# Nanobody variants against a strand surface of BDNF

The surface covered by this nanobody consisted mostly of β-strands, with hydrophobic side chains lying among lysines and arginines. It belonged to the neurotrophic factor BDNF of Xiphophorus maculatus, in a sequence taken from the precursor form.

Target sequence: HSDPSRRGELSVCDSISQWVTAVDKKTAIDMSGQTVTVMEKVPVPNGQLKQYFYETKCNPMGYTKDGCRGIDKRHYTSQCRTTQSYVRALTMDSKKKIGWRFIRIDTSCVCTLTIKRGR

Starting nanobody: QVQLQESGGGLVQAGGSLRLSCTTSGFTYRYYQLSWFRQAPGEEREFVGAILSGDDFIDYADSVKGRFTISRDNAKNTFYLQMNSLKTEDTAVYYCAKRVFTYDGPVSDDDDYWGQGTQVTVSS

In silico complex, binder last:
Amino acid sequence: HSDPSRRGELSVCDSISQWVTAVDKKTAIDMSGQTVTVMEKVPVPNGQLKQYFYETKCNPMGYTKDGCRGIDKRHYTSQCRTTQSYVRALTMDSKKKIGWRFIRIDTSCVCTLTIKRGR
Amino acid sequence: QVQLQESGGGLVQAGGSLRLSCTTSGFTYRYYQLSWFRQAPGEEREFVGAILSGDDFIDYADSVKGRFTISRDNAKNTFYLQMNSLKTEDTAVYYCAKRVFTYDGPVSDDDDYWGQGTQVTVSS
Repeated sequence: HSDPSRRGELSVCDSISQWVTAVDKKTAIDMSGQTVTVMEKVPVPNGQLKQYFYETKCNPMGYTKDGCRGIDKRHYTSQCRTTQSYVRALTMDSKKKIGWRFIRIDTSCVCTLTIKRGR
Repeated sequence: QVQLQESGGGLVQAGGSLRLSCTTSGFTYRYYQLSWFRQAPGEEREFVGAILSGDDFIDYADSVKGRFTISRDNAKNTFYLQMNSLKTEDTAVYYCAKRVFTYDGPVSDDDDYWGQGTQVTVSS
């Protein structure tokens, strides 16, 4: 048994993770910057498989919504920021062309620092 | 090489019915989309409807929903468009198209294969 807070471990940024589907993520932005429709299912030889994406983003209701933990505020301002990565998904474009495209999904919450100017 | 041939076009009275066929060859078993498009003179090509491989996803343009039905006979490599309650605005050259999905690069319009088209004329 271990509790990270009892051992001095704290997350620098609070995040939330969830499985999302095309019901939750009806459209997305592809690598060319175009909005595409996310298909709910992928055809396979014996039926269909539902598309899922595991998204991780900064928790907007978390304790780090206004700044990262563990930062020397005399020297830095800080912000937790959601970052995105590309994943391959079956999608449909505005011309009704279905195909595999890379789309952006939220994949992490990272701390960014800005050095305060003051000697 | 993928080849597509449409048939079944012709002249029909408004309110009537017509069934178009598209025979395909050169198939792979991976992922594909079969679509119907139509084009009236002087207009851009308009999406009519599509069926995805695996037969459970079918999409129609709003202008044809409830009147047109897409089906497929895999044993005959044939793809159908049943057109009911035809209107004069349905007059066009109808094209079938096949699109095969790839994993290897960006989606391109050049990945589509088209038939030669079949004329449908709806008289009032």

Every structure and binding outcome here was computed, with no affinity measurement behind it. Numbering runs sequentially along each chain and follows no antibody scheme. Each step was compared with the parent sequence, meaning the best design up to that point.

## 1. D109→E

Basically, D109→E pushed predicted binding nowhere, and the parent sequence stayed. The CDR3 aspartate had formed a salt bridge with target K97, which the longer glutamate only grazed. Binder V107 gained contact with target W100, possibly offsetting the loss.

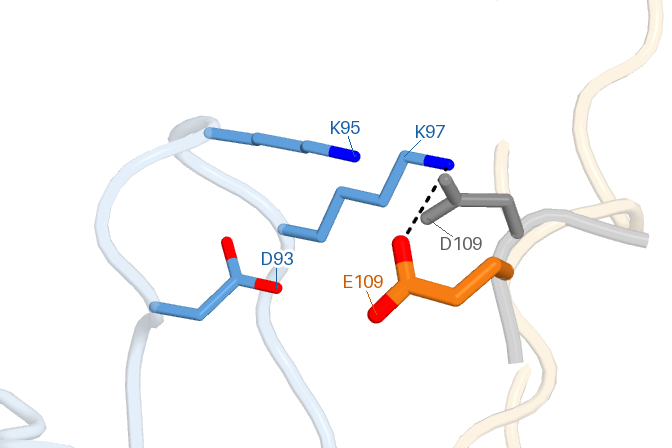
D109→E near target D93, K95 and K97, with the old side chain gray, the new one orange and target residues blue. Dashes in these pictures mark polar contacts in a single prediction; the text goes by what most predictions agree on, which may be fewer bonds.

## 2. D56→S and F101→I

Note on D56→S with F101→I: the pair improved predicted affinity, and both edits were carried forward. In CDR2, serine kept the aspartate's contact with target Q48. In CDR3, phenylalanine had lain against target L90, I98, G99 and W100, whereas isoleucine met only I98. The reduced contact did not explain the gain, and neither edit was tested alone.

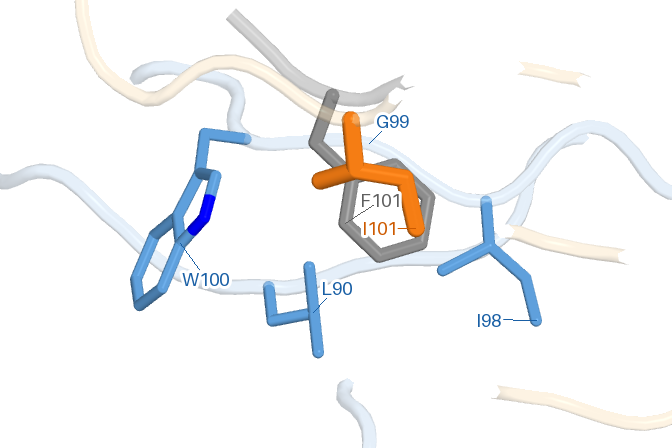
F101→I beside target L90, I98, G99 and W100.

## 3. Y103→V

Y103→V gave a binder predicted to be on par with the parent sequence, and was not kept. This CDR3 position stopped resting against target R88 but retained its backbone hydrogen bond to R88 and its contact with W100. Binder S56 also reached target P43. The aromatic ring appeared dispensable.

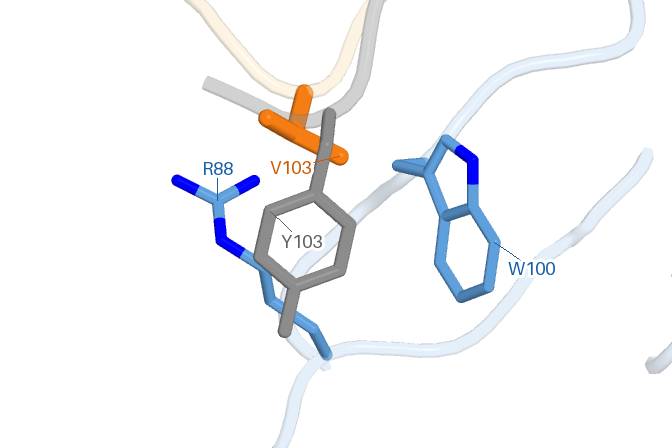
Y103→V with target R88 and W100.

## 4. F57→Y

In effect, F57→Y moved modelled binding neither up nor down, so the parent sequence stood. Either ring at this CDR2 position sat against target M39, M92 and I98. The added hydroxyl apparently offered little to that hydrophobic patch.

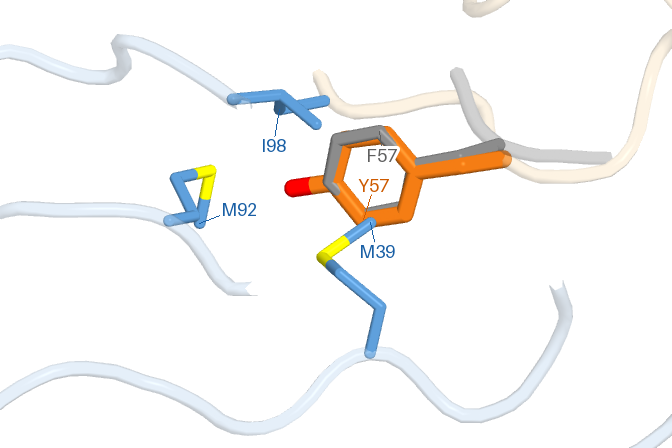
F57→Y beside target M39, M92 and I98.

## 5. D59→T

Regarding D59→T: computed affinity stayed about as it was, and aspartate was retained. The edit removed a CDR2 salt bridge with target K96, leaving threonine just brushing M92. In this parent sequence the loss seemed tolerable, although no new contact clearly made up for it.

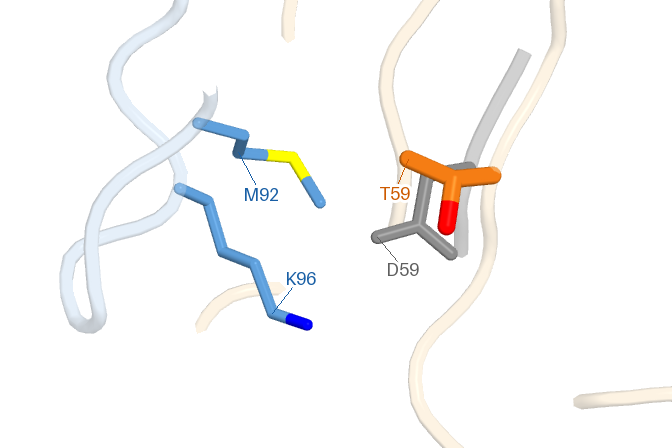
D59→T near target M92 and K96.

## 6. Y31→F and F57→W

With Y31→F and F57→W, the binder was expected to roughly match the parent sequence, and neither edit was adopted. CDR1 position 31 kept target P43 while trading V44 for L90 and W100. Tryptophan at 57 still covered target M39, M92 and I98, and binder V107 gained target K97. These aromatic swaps seemed to rearrange contact without net benefit.

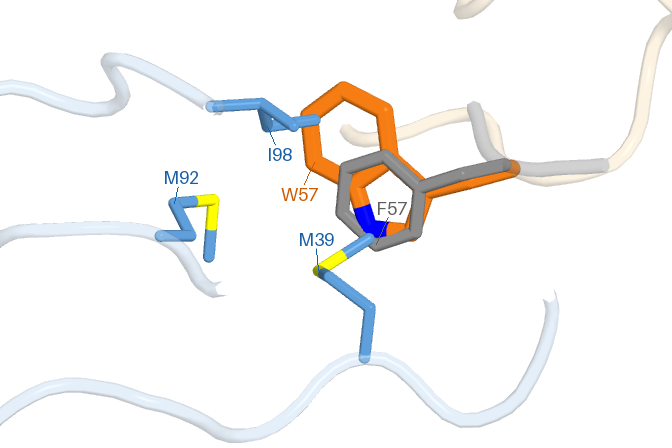
F57→W with target M39, M92 and I98.

## 7. S53→N and R99→E

Basically, S53→N with R99→E pushed predicted binding sharply downward, and the pair was dropped. S53 in CDR2 had skimmed target P43. R99 in CDR3 had leaned on target K97, despite their like charges, and hydrogen-bonded to the I98 backbone. Glutamate cannot donate that bond, which may have mattered, but the variant could not be placed reliably and neither edit was isolated.

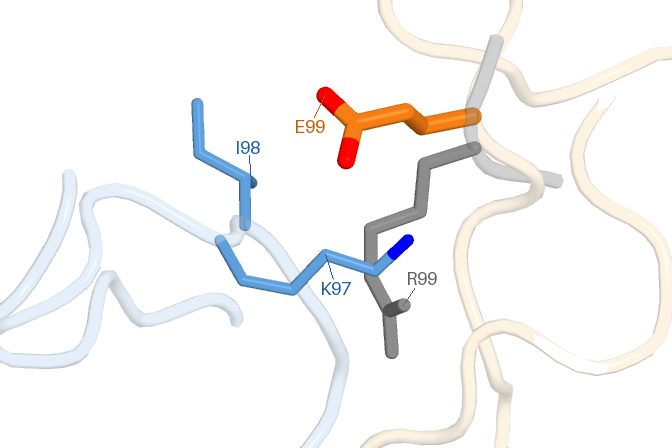
R99→E near target K97 and I98.

## 8. V100→P

Note on V100→P: it raised predicted affinity and entered the parent sequence. Neither residue at this CDR3 position touched the target consistently. Elsewhere, binder V107 settled against target K97, while binder L52 and R99 eased away from target P43 and K97, respectively. These shifts gave no clear explanation; proline restricts the backbone and may have steadied a useful loop shape.

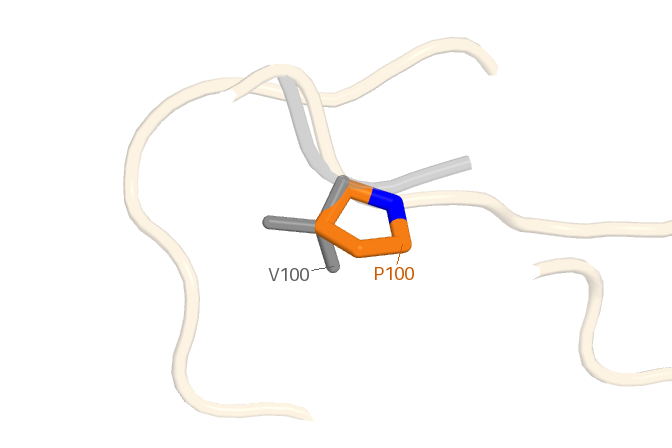
V100→P, with no target residue near enough to be drawn.

## 9. F57→W and T102→I

F57→W and T102→I left the binder about level with the parent sequence in the predictions, and were set aside. Tryptophan again met target M39, M92 and I98. In CDR3, isoleucine only skirted target W100, as threonine had, so its extra hydrophobic surface probably went unused. Binder V107 lost its contact with target K97.

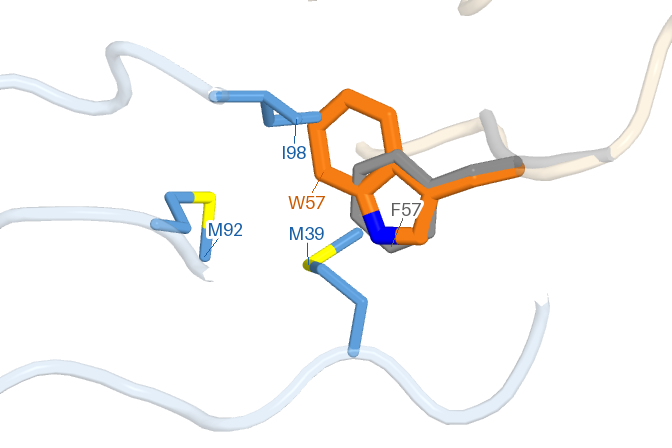
F57→W alongside target M39, M92 and I98.

## 10. Q33→M

Put simply, Q33→M drove modelled binding far down and was rejected. The CDR1 glutamine had hydrogen-bonded to the backbone of target K96 and I98. Methionine kept the nonpolar contact with I98 but had no amide for those bonds, a plausible cause of the drop.

Binder R99 also lost its bond to the target I98 backbone, and binder Y103 no longer rested on target R88. New contacts, including backbone hydrogen bonds from binder T102 to target W100 and binder S108 to target K97, did not compensate.

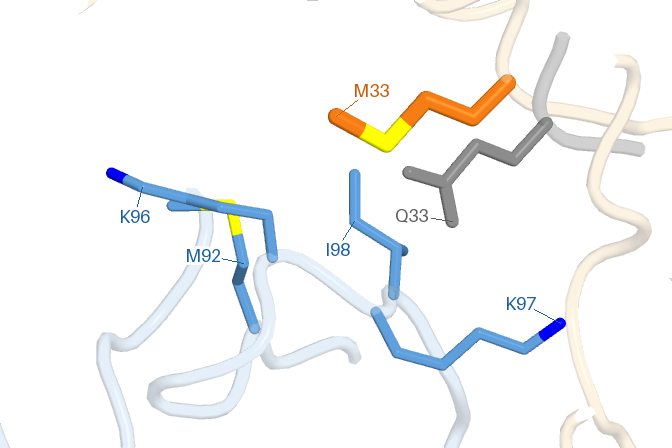
Q33→M among target M92, K96, K97 and I98.

## 11. Y31→L and V107→F

Regarding Y31→L with V107→F: the pair greatly weakened predicted affinity and was discarded. Leucine held target P43 but lost V44. In CDR3, phenylalanine kept target G99 and R101 while exchanging K97 for W100. Binder L52 regained target P43, but binder R99 lost its bond to the target I98 backbone. The larger ring may have displaced the loop, though the edits were not separated.

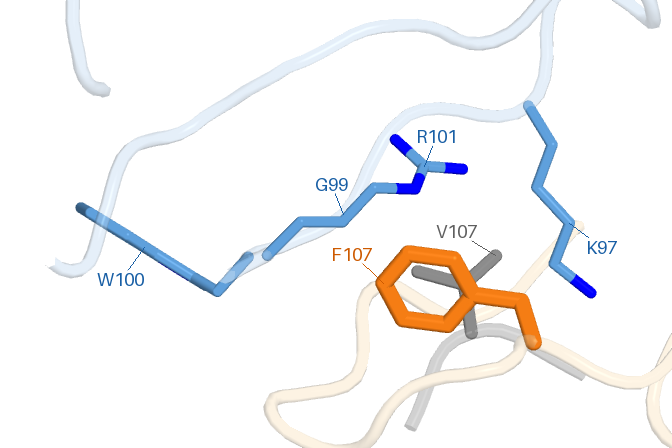
V107→F with target K97, G99, W100 and R101.

## 12. Q33→I and S56→I

Q33→I and S56→I made a binder predicted to be far poorer than the parent sequence, which remained in place. Glutamine had bonded to the target backbone at K96 and I98, and serine had touched target Q48. No dependable binding arrangement emerged for the variant. Loss of the glutamine amide would fit step 10, but the edit at 56 could also have contributed.

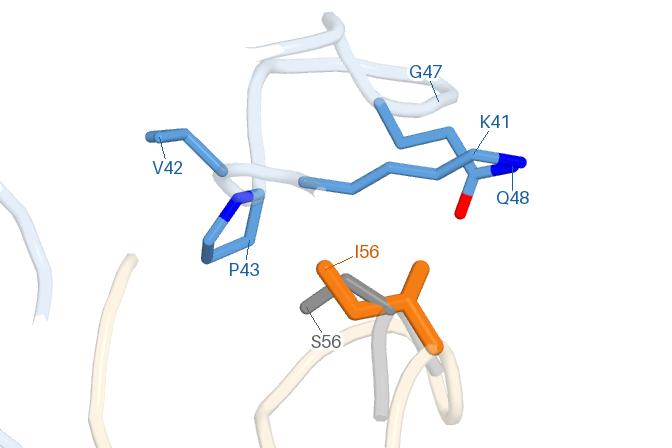
S56→I near target K41, P43, G47 and Q48.

## 13. D55→T

Basically, D55→T pushed predicted binding upward, and the variant became the parent sequence. The CDR2 aspartate had hardly reached target Q48, whereas threonine nestled against K41, P43 and Q48. Binder S56 switched from simple contact to a hydrogen bond with target Q48, and binder R99 replaced V107 against target K97. A neutral, methyl-bearing side chain was probably easier to bury here than a carboxylate, even beside a lysine.

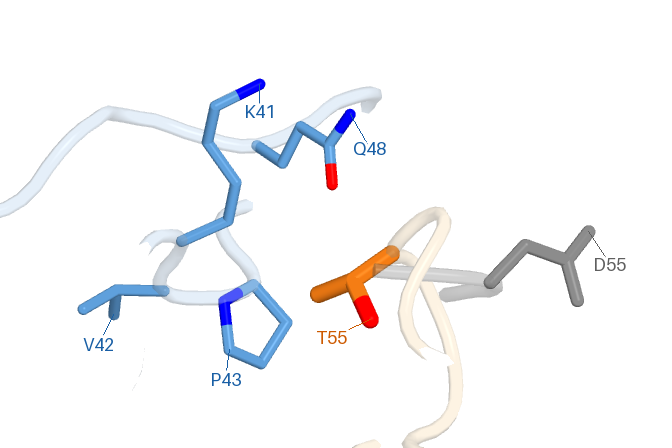
D55→T beside target K41, V42, P43 and Q48.

## 14. D59→T

Note on D59→T in this parent sequence: it weakened computed affinity severely and was not kept. The salt bridge to target K96 disappeared, threonine met target M39, and the binder shifted. Binder Y31 lost target P43 and V44, and binder T55 lost target Q48, although binder F47 and F57 found new contacts. The contrast with step 5 suggested that the bridge's value depended on the surrounding sequence.

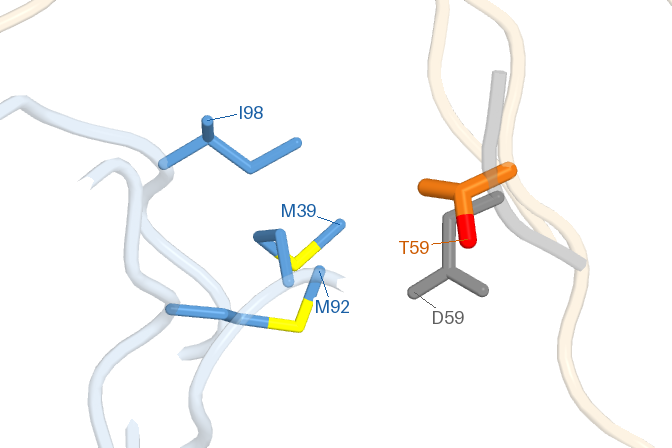
D59→T near target M39, M92 and I98, with the old binder laid onto the new pose.

## 15. Y31→F

With Y31→F, the binder was predicted to be on par with the parent sequence, so tyrosine stayed. Phenylalanine preserved contact with target P43 and V44 and added P45, while binder L52 reached target P43. The hydroxyl seemed unnecessary on this nonpolar stretch.

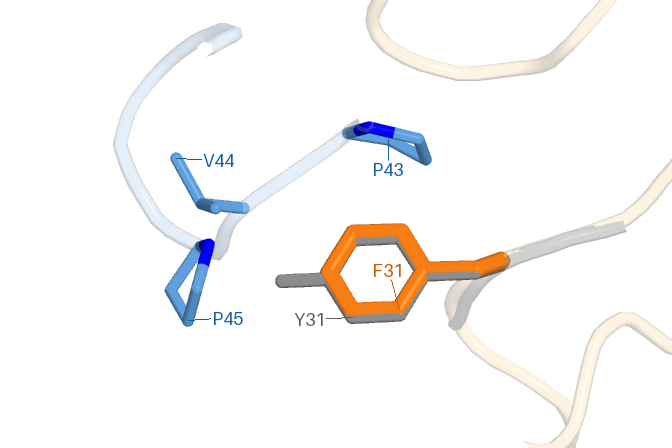
Y31→F with target P43, V44 and P45.

## 16. S53→L and I101→Y

In short, S53→L with I101→Y sent modelled binding steeply downward, and both were dropped. Leucine lost serine's faint touch on target P43. Tyrosine gave up isoleucine's contact with target I98 for a hydrogen bond to W100. As in step 14, binder Y31 lost target P43 and V44, and binder T55 lost target Q48, despite gains by binder F37, F47 and F57. Added bulk at either position may have disturbed the fit.

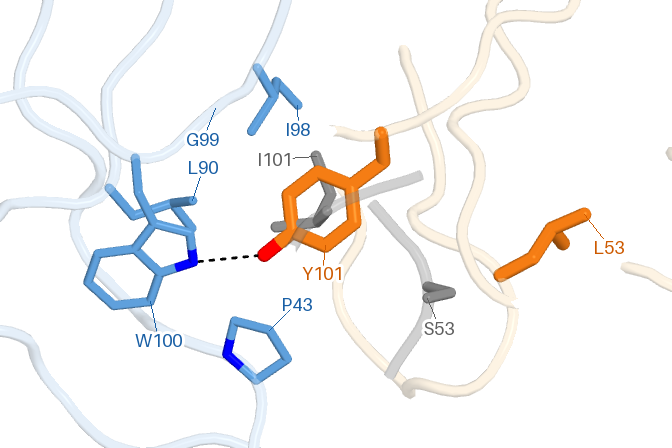
I101→Y and S53→L with target P43, L90, I98, G99 and W100.

## 17. Y31→V

Regarding Y31→V: it left predicted affinity essentially unchanged and was not adopted. Valine touched target P43 but lost V44, so a ring appeared optional. Leucine had shown the same contacts in step 11, hinting that the drop there involved V107→F or the combination.

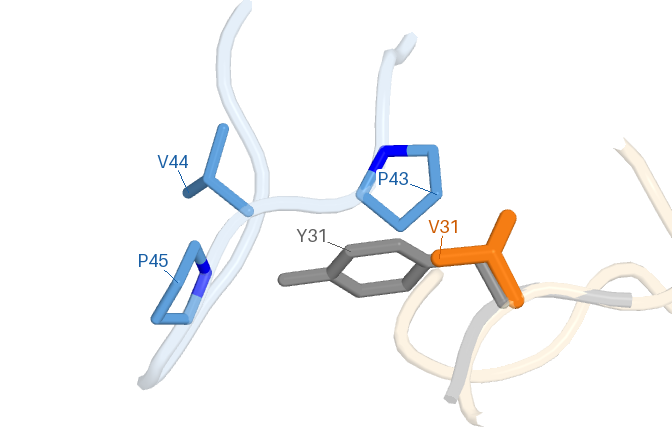
Y31→V near target P43, V44 and P45.

## 18. Q33→W

Q33→W yielded a binder expected to be much poorer than the parent sequence, and glutamine was retained. The variant's position on the target was too uncertain to assign contacts. The bulky indole probably could not reproduce glutamine's hydrogen bonds to the backbone of target K96 and I98.

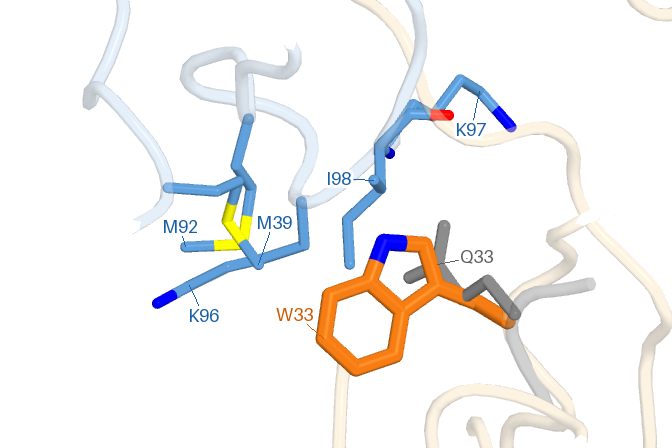
Q33→W near target M39, M92, K96, K97 and I98, with the variant laid onto the earlier design's pose.

## The best design and what the target favored

The best design was the variant from step 13, carrying D55→T, D56→S, V100→P and F101→I. It was predicted to bind far better than the start, with moderate confidence in the modelled interface.

Final nanobody: QVQLQESGGGLVQAGGSLRLSCTTSGFTYRYYQLSWFRQAPGEEREFVGAILSGTSFIDYADSVKGRFTISRDNAKNTFYLQMNSLKTEDTAVYYCAKRPITYDGPVSDDDDYWGQGTQVTVSS

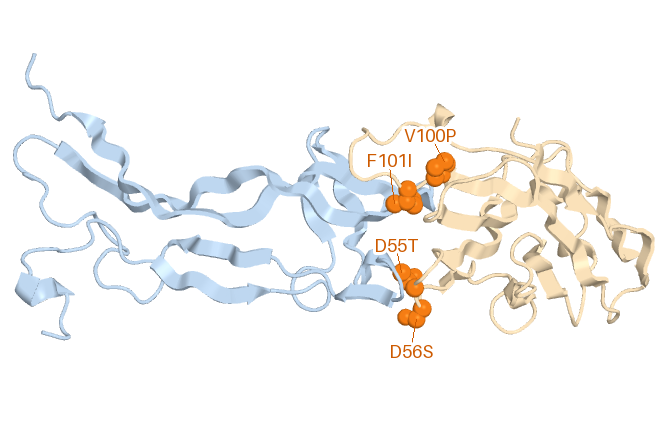
The final complex, with the target pale blue, the binder pale orange and side chains that differ from the start as orange spheres.

The predictions favored hydrogen bonds to the target backbone at K96 and I98, supplied by binder Q33 and, at I98, by R99. Binder L52, F57 and I101 surrounded target I98 with hydrophobic side chains, and any of the aromatics tried served at 57. Small neutral residues at binder 55 and 56 suited the surface around target Q48, and proline was preferred to valine at binder 100. An acid at binder 59, facing target K96, mattered in the final sequence, while positions 31, 103 and 109 allowed some latitude.

The predictions argued against replacing binder Q33 with a hydrophobic residue or, in the final sequence, giving up D59. With less certainty, because those edits came in pairs, they also disfavored charge reversal at binder 99 and added bulk at 53, 101 or 107.